# Fitting a minibinder to a CarD-like protein

How do you grip a surface where greasy side chains sit right beside charged ones? That is the problem posed by a CarD-like/TRCF RNAP-interacting domain-containing protein from Bacillaceae. The site mixes methionines and aromatic rings with lysines and polar groups, and covering it means shielding the former without stranding the latter away from water.

The binder has 66 residues, forming two helices joined by a loop. All structures and effects here come from computational prediction, and none is measured.

Target sequence: MFKIGDKIFYPMHGAGEIKGIENKEVLGRTQPYYLINIPISNLNVMVPVKNAQKLGIRPLTDPTRLDEILITLHERQIDSDIPWKDRFKIIMEKIKSGNIQDTATIYKYLLDRSKEKTLNTNEKALLSKVHKFLISEICMIQNINENEAEHLLIS

Starting binder: NNNDEIIALLAEIYAILYKYYMDQLEDLAREDGGDDGESEKEFEKLFAEFLKLMDEDENIMYELSQ

Backbone model:
């Protein structure tokens, strides 16, 4: 159960803050909703409290863990070509998990791949999305602007 | 109010579609013997639809916030 002021990550939307918890009547049913502000996308959303876990909404990654992930990102390269099927199996498993480490792994993989090959349309779109999600979460964890978060990712 | 109802319904529909696409893409990625050009095209098409769903949901939520 999140409380007002909690900072969270909403998979496929970005990092946000719980601004309120309000009972709302929808289709004759009254239930509690989280009111969430997501700055990177300039969104205010309402999510039924009962749906938060199903949607994969989680607390932000702690700063120490983020530091470890950024160090690993800087030091590692993914050099091997892998068949499309094995590649997408790995990508789908990491998208499903939704955690920042798996998102960073996708980002690094696609970024490194883009230096060796022209990415296809789906790969470009996925790279853009995972980049945005990383920036969104880093900004909120470290309380820094997007340019500062970009510098942490660029290596 | 009516806007709150629309937003809540959209959130539930998005969750259903998100899970549908995730399950379908995961199943296609796990299929044995589907390592041919036709299977790759099917996966790429479905993955493009998944990515578009996320873009369209974000756009709709932005428009509703205006």
């Amino acid at each position: 159960m999140f409380k007002i002021g909690d900072k969270i990550f909403y998979p496929m939307h970005g990092a946000g803050e719980i601004k309120g918890i309000e009972n709302k009547e929808v289709l004759g049913r009254t239930q509690p909703y989280y009111l969430i502000n997501i700055p990177i996308s300039n969104l205010n959303v309402m999510v039924p409290v009962k749906n938060a876990q199903k949607l994969g909404i989680r607390p932000l990654t702690d700063p120490t863990r983020l530091d470890e992930i950024l160090i690993t990102l800087h030091e590692r390269q993914i050099d091997s070509d892998i068949p499309w099927k094995d590649r997408f199996k790995i990508i789908m498993e990491k998208i499903k998990s939704g955690n920042i480490q798996d998102t960073a792994t996708i980002y690094k993989y696609l970024l490194d791949r883009s230096k060796e090959k022209t990415l296809n349309t789906n790969e470009k779109a996925l790279l853009s999305k995972v980049h945005k999600f990383l920036i969104s979460e880093i900004c909120m964890i470290q309380n820094i602007n997007e340019n500062e978060a970009e510098h942490l990712l660029i290596s | 109010n009516n806007n709150d109802e629309i937003i809540a319904l959209l959130a539930e529909i998005y969750a259903i579609l998100y899970k549908y696409y995730m399950d379908q893409l995961e199943d296609l990625a796990r299929e044995d013997g589907g390592d041919d050009g036709e299977s790759e095209k099917e996966f790429e098409k479905l993955f493009a639809e998944f990515l578009k769903l996320m873009d369209e949901d974000e756009n709709i939520m932005y428009e509703l916030s205006q």

Each mutant is built on the running best and compared with it. Mutations always refer to the binder.

## G34W, S39I and E58W

What happens with a tryptophan in the loop, plus an isoleucine and another tryptophan in the second helix? The mutant is predicted to bind far worse and is dropped.

Beforehand, Gly34 and Ser39 lie by the target's Trp84, while Glu58 hydrogen-bonds to the target's Ser41 and forms a salt bridge with its Lys132. Afterward, the binder cannot be placed reliably. Added bulk or lost polar pairing could be responsible, but no single mutation can be blamed.

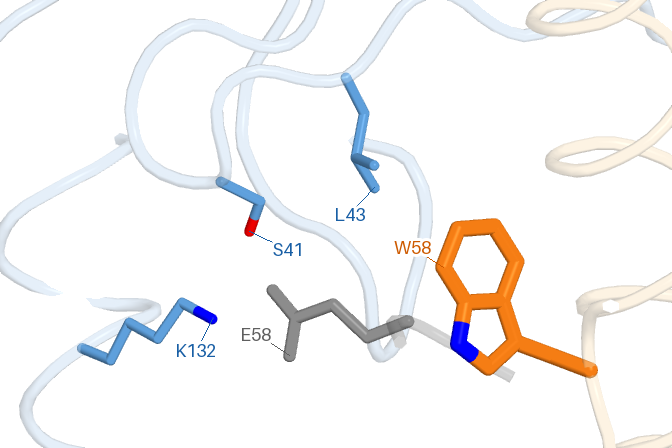
E58W, with the mutant laid onto the earlier pose, shows the old side chain in gray, the new in orange and the target's Ser41, Leu43 and Lys132 in blue. The close-ups each come from a single predicted structure, whose polar contacts are dashed; the text follows the consensus of the predictions, so the two can differ.

## E44Q

Does position 44, in the second helix, need its charge? Removing it is predicted to be harmless, though with no gain, Glu44 stays for now.

Glutamine keeps glutamate's hydrogen bonds to the target's Asn122 while losing touch with its Phe88. An asparagine partner is neutral, so an amide can plausibly serve as well as an acid.

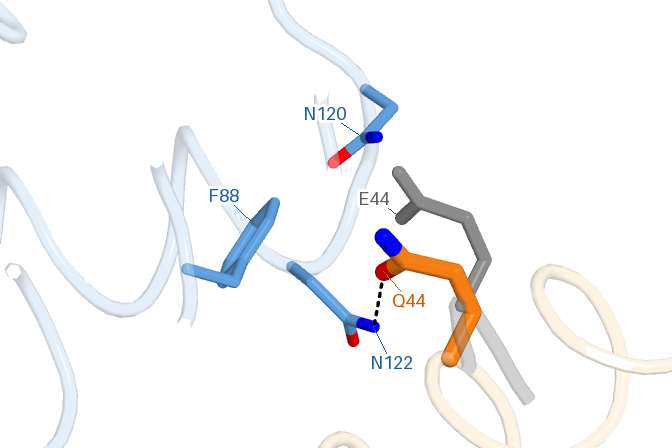
E44Q beside the target's Phe88, Asn120 and Asn122.

## E31W

What does a large aromatic do at loop position 31? Predicted binding holds steady, and the mutation is not kept.

Both Glu31 and Trp31 reach the target's Lys85 through a backbone hydrogen bond, which probably explains why the side chain matters so little.

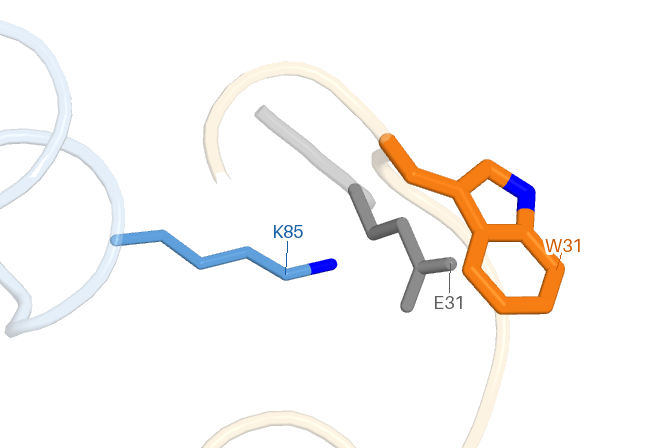
E31W near the target's Lys85.

## A29L

How about a larger hydrophobe near the end of the first helix? The modelled interaction gets stronger, and this mutant becomes the running best.

Ala29 touches only the target's Lys89. Leucine also reaches the target's Lys85, Phe88 and Met92. Lysines have greasy stems beneath their charged tips, so leucine likely fills a nonpolar space that alanine leaves open. The gain comes even though the binder's Ser39 and Phe43 lose some contact.

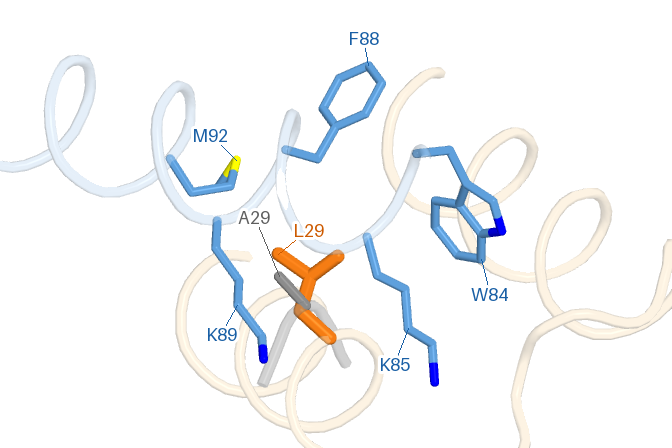
A29L with the target's Trp84, Lys85, Phe88, Lys89 and Met92.

## E5D, L25W and D55S

What if position 5 is shortened, 25 enlarged and 55 neutralized? The result is a large predicted loss, and all three are discarded.

In the first helix, Asp5 gains a salt bridge to the target's Lys24, and Trp25 rests on the target's Met92 as leucine did. In the second, Ser55 reduces a salt bridge with the target's Lys129 to a hydrogen bond. The binder's Met22 and Leu29 also lose contacts. Crowding by tryptophan or the missing charge may contribute, but the contacts do not fully explain so steep a fall.

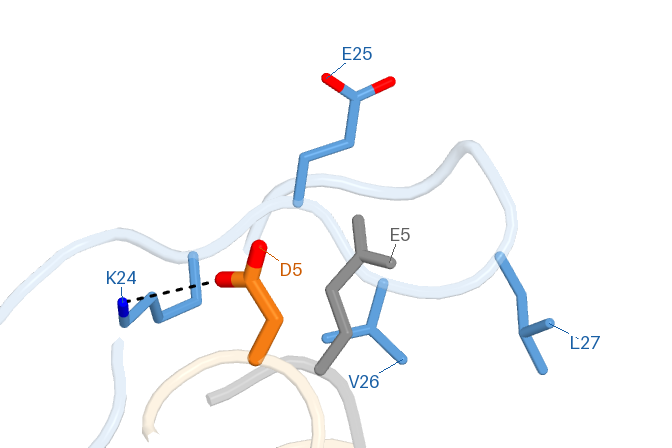
E5D with the target's Lys24, Glu25, Val26 and Leu27.

## S65T

Does an extra methyl near the binder's C-terminus matter? It makes no appreciable difference to predicted binding, so Ser65 remains.

Serine grazes the target's Asn42, whereas threonine leans against its Asn44, apparently too modest a contact to count.

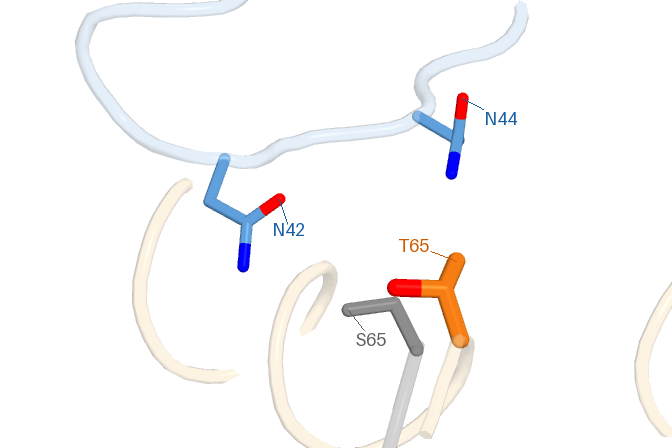
S65T beside the target's Asn42 and Asn44.

## E26Q

Can an amide replace the acid at position 26 of the first helix? The swap is predicted to be harmless and is not adopted.

Glu26 forms a salt bridge with the target's Lys96, while Gln26 hydrogen-bonds to the target's Glu93. One polar partner replaces another, suggesting that the salt bridge is dispensable.

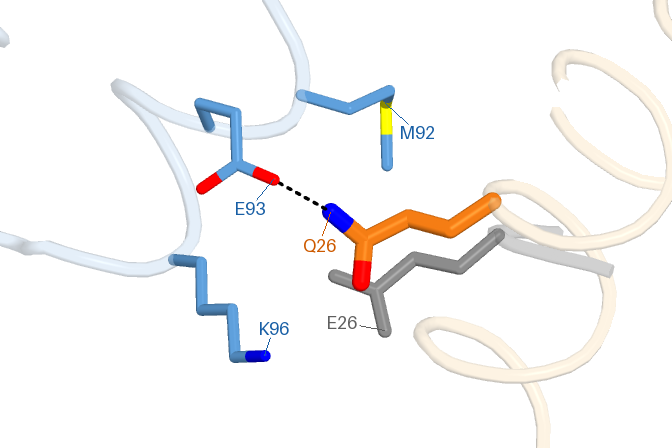
E26Q with the target's Met92, Glu93 and Lys96.

## E12A, K52D and D57K

What comes of removing one charge and reversing two? The modelled interaction is about as strong as before, and the running best stands.

Glu12 only brushes the target's Pro48, and alanine makes no lasting contact. Position 52 stays off the target with either charge. Lys57 hydrogen-bonds to the target's His13 just as Asp57 does, which fits histidine's ability to donate or accept.

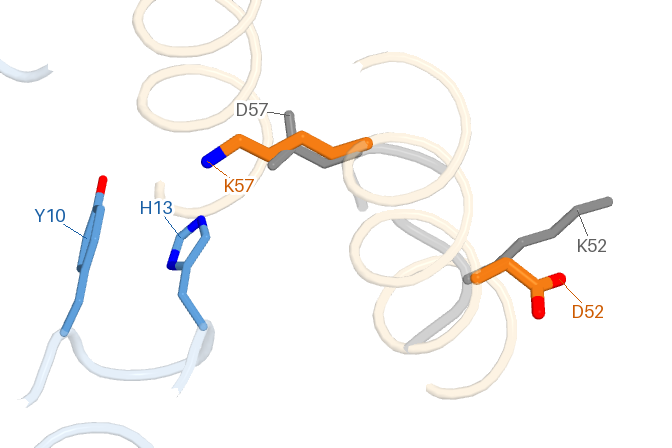
D57K and K52D, shown with the target's Tyr10 and His13.

## D32E, E44N and E58Q

And a longer acid in the loop, with two amides in the second helix? This mutant is predicted to bind about equally well and is set aside.

Position 32 stays clear of the target, and Asn44 retains only the backbone hydrogen bond to the target's Asn122. Gln58 trades the salt bridge with the target's Lys132 for a hydrogen bond, and leaves the target's Ser41 for the backbone of its Met12. A neutral polar residue seems able to serve here.

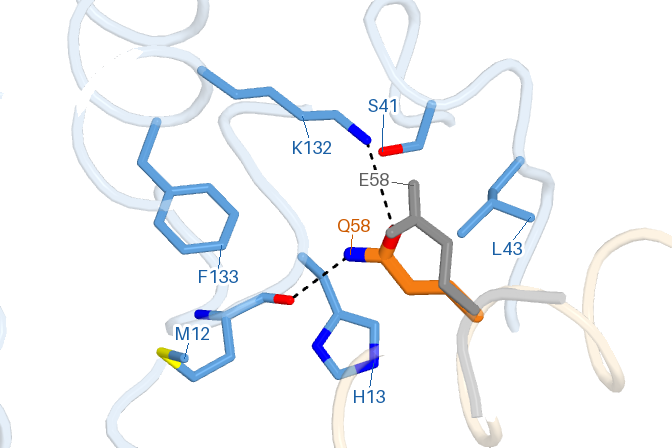
E58Q among the target's Met12, His13, Ser41, Leu43, Lys132 and Phe133.

## E44Q and M54L

How does the second helix take glutamine at 44 together with leucine at 54? There is no predicted gain or loss, and neither is kept.

Gln44 again preserves the bonds to the target's Asn122. Leu54 sits against the target's Met12 and Lys129 as methionine does, so either hydrophobe appears to fit.

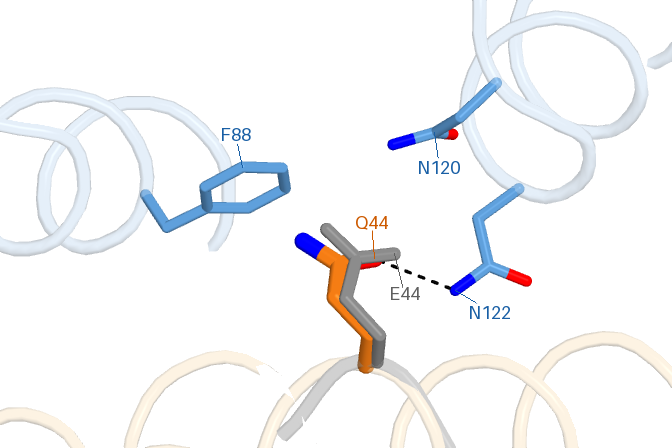
E44Q with the target's Phe88, Asn120 and Asn122.

## L9Q

What if Leu9, early in the first helix, turns polar? The change is predicted to be harmless, but Leu9 stays.

Leucine lies against the target's Leu27, while glutamine only skims that residue and the neighboring Val26. This hydrophobic contact seems to contribute little.

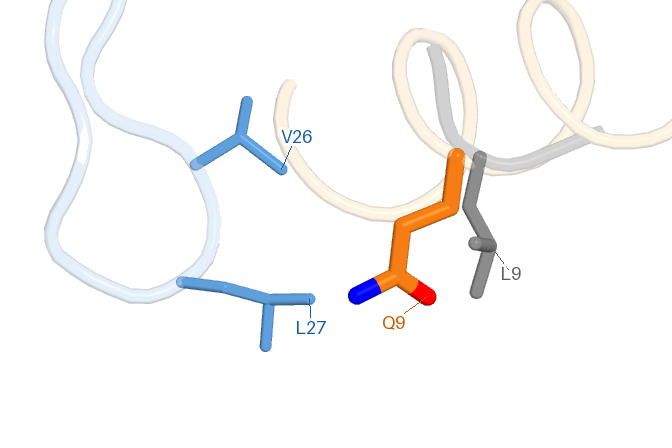
L9Q near the target's Val26 and Leu27.

## E26F, E44Q and Y62K

What about an aromatic at 26, an amide at 44 and a lysine at 62? Together they are predicted to boost binding, and all three enter the running best.

Phe26 gives up the salt bridge to the target's Lys96 and lies across its Met92, Glu93 and Lys96. The binder's Phe43 also regains contact with that methionine. Gln44 keeps its bonds to the target's Asn122. Near the end of the second helix, Tyr62 rests on the target's Asn42, whereas Lys62 hydrogen-bonds to the backbone of its Ser41.

Since E44Q was neutral earlier, better nonpolar coverage by Phe26 or the new bond from Lys62 is the likelier cause, but their effects cannot be separated.

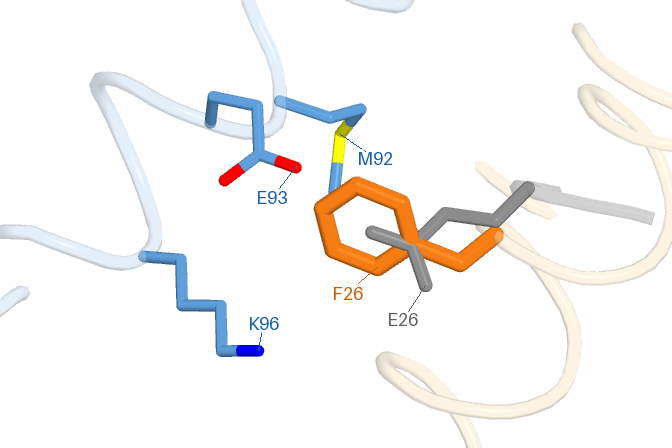
E26F with the target's Met92, Glu93 and Lys96.

## E5K and S65T

Does it matter if position 5 flips charge and 65 becomes threonine? Predicted binding is essentially unchanged, so neither carries forward.

Glu5 touches the target's Val26, which lysine hardly reaches. Thr65 exchanges serine's hydrogen bond to the backbone of the target's Asn44 for simple contact. Both ends of the binder look tolerant.

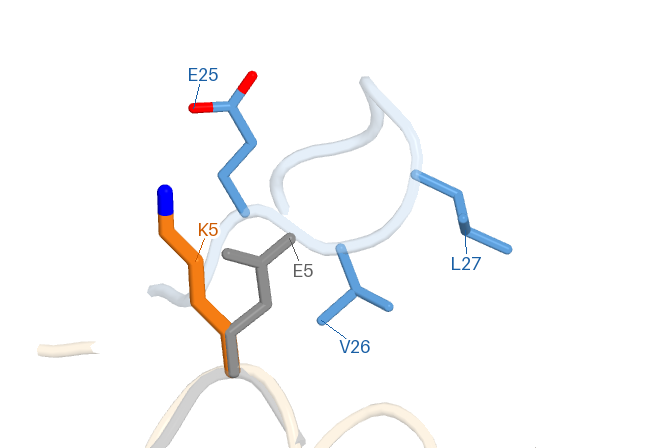
E5K beside the target's Glu25, Val26 and Leu27.

## A11T

What does a hydroxyl-bearing side chain do at position 11 of the first helix? The modelled interaction gets neither stronger nor weaker, and Ala11 is retained.

Alanine makes only glancing contact with the target's Met46 and Pro48. Threonine hydrogen-bonds to the backbone of that methionine and also touches the target's Val47. The cost of pulling its hydroxyl out of water may cancel the benefit.

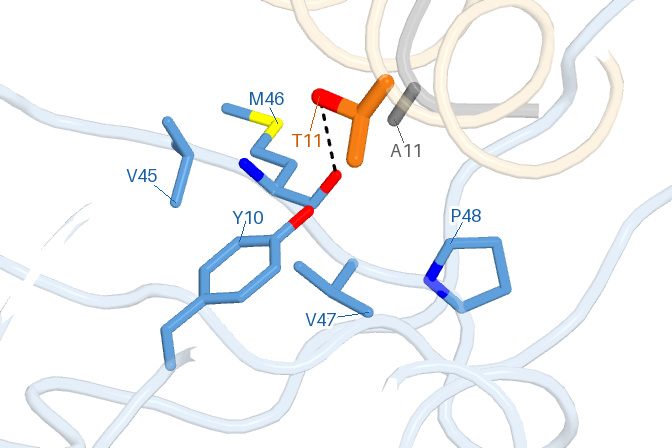
A11T with the target's Tyr10, Val45, Met46, Val47 and Pro48.

## R30N, E31D and A48G

How do smaller residues fare at 30, 31 and 48? The trio is predicted to be harmless and is left behind.

Arg30, ending the first helix, has no stable target partner, and asparagine just grazes the target's Lys89. Asp31 keeps the backbone bond to the target's Lys85. Position 48 remains at the fringe of the target's Asn122.

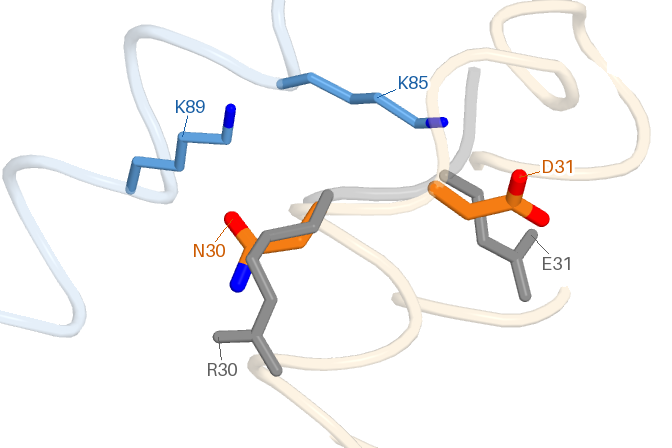
E31D and R30N near the target's Lys85 and Lys89.

## A48G

What does glycine at 48 do alone? Predicted binding stays level, and the running best is unchanged.

Neither alanine nor glycine does more than brush the target's Asn122. The binder's Leu51 and Lys62 pick up contacts, to no evident benefit.

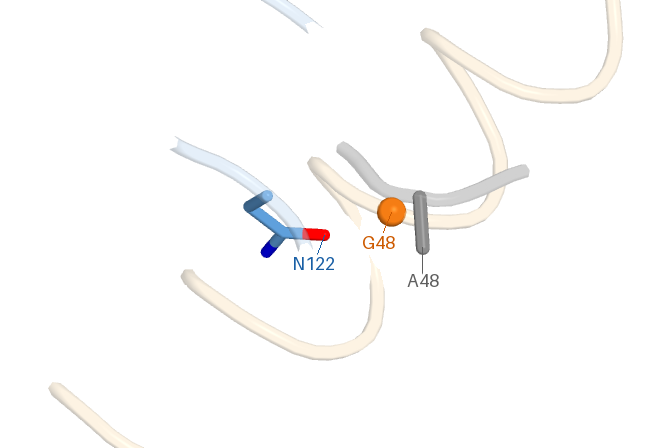
A48G beside the target's Asn122.

## G34M and A48G

What if that glycine is paired with methionine at loop position 34? The mutant is predicted to bind much as before and is not kept.

Gly34 has a backbone hydrogen bond to the target's Lys85, while Met34 loses touch with the target. Position 48 stays marginal. This loop bond appears expendable.

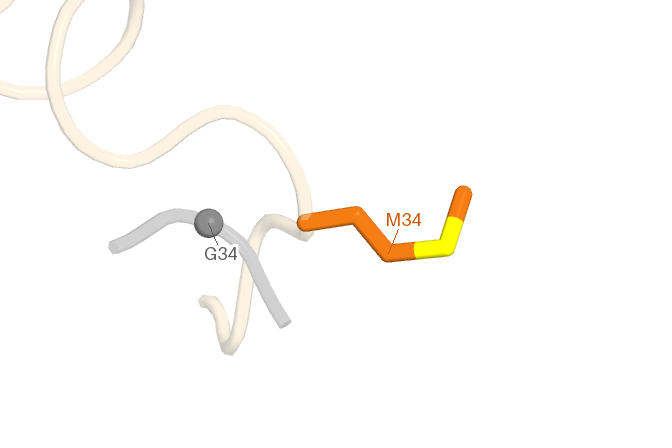
G34M, with the old binder laid onto the new pose and no target residue near enough to draw.

## D35E and E40R

What follows from lengthening loop residue 35 and making position 40 positive? The predicted effect is negligible, and both are dropped.

Glu35 loses aspartate's hydrogen bond to the target's Trp84. Arg40, in the second helix, lies against that ring as glutamate does, but approaches the target's Arg87 and Arg113. Solvent may soften the expected repulsion.

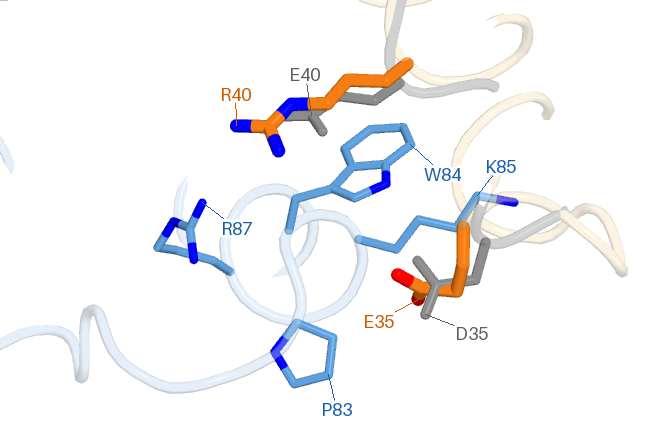
E40R and D35E with the target's Pro83, Trp84, Lys85 and Arg87.

## Y14F and S65T

What if Tyr14, in the first helix, sheds its hydroxyl while 65 gains a methyl? The pair is predicted to be helpful and becomes the running best.

Tyr14 touches the target's Tyr10, His13 and Leu55, yet Phe14 makes no persistent contact. Thr65 loses serine's bond to the backbone of the target's Asn44. Meanwhile, the binder's Glu12 loses hydrogen bonds, and its Tyr18 and Phe50 settle onto the target's Met12.

S65T was neutral in earlier mutants, which points toward Y14F without isolating it. A shift that improves nonpolar packing is plausible, but the mutated residues' own contacts do not explain the gain.

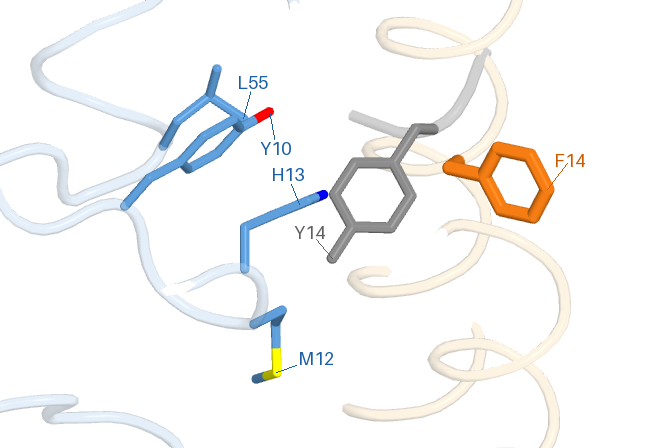
Y14F with the target's Tyr10, Met12, His13 and Leu55.

## What this target wants

The best design carries Y14F, E26F, A29L, E44Q, Y62K and S65T. It has a confidently modelled interface and is predicted to bind far better than the starting binder.

Final binder: NNNDEIIALLAEIFAILYKYYMDQLFDLLREDGGDDGESEKEFQKLFAEFLKLMDEDENIMKELTQ

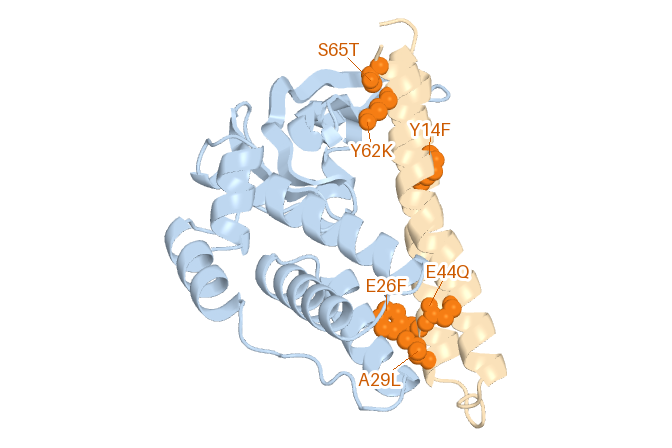
The final complex, with the target in pale blue, the binder in pale orange and the side chains that differ from the start as orange spheres.

The predictions favor hydrophobic coverage of the target's Trp84, Phe88, Met92 and Ile95, supplied by the binder's Leu25, Phe26, Leu29, Phe43, Phe47 and Phe50. Leucine at 29 is the one gain traced to a single mutation. The binder's Tyr18, Phe50 and Met54 cover the target's Met12, and leucine also serves at 54. Farther along, the binder's Ile7 and Ala8 meet the target's Met46.

Around these patches, the favored design uses polar residues: an acid or amide at 44 for the target's Asn122, a hydrogen-bonding residue at 57 for its His13, and glutamate or glutamine at 58 for its Lys132. The binder's Asp4 and Asp55 pair with the target's Lys24 and Lys129. Phe14 and Lys62 are worth keeping, although each arrived with other mutations.

The predictions argue against the combinations that put tryptophan at 25, or at 34 and 58, with the caveat that accompanying mutations may share the blame. They also give little reason to chase extra hydrogen bonds or charge swaps at the rim, where most changes leave modelled binding as it was.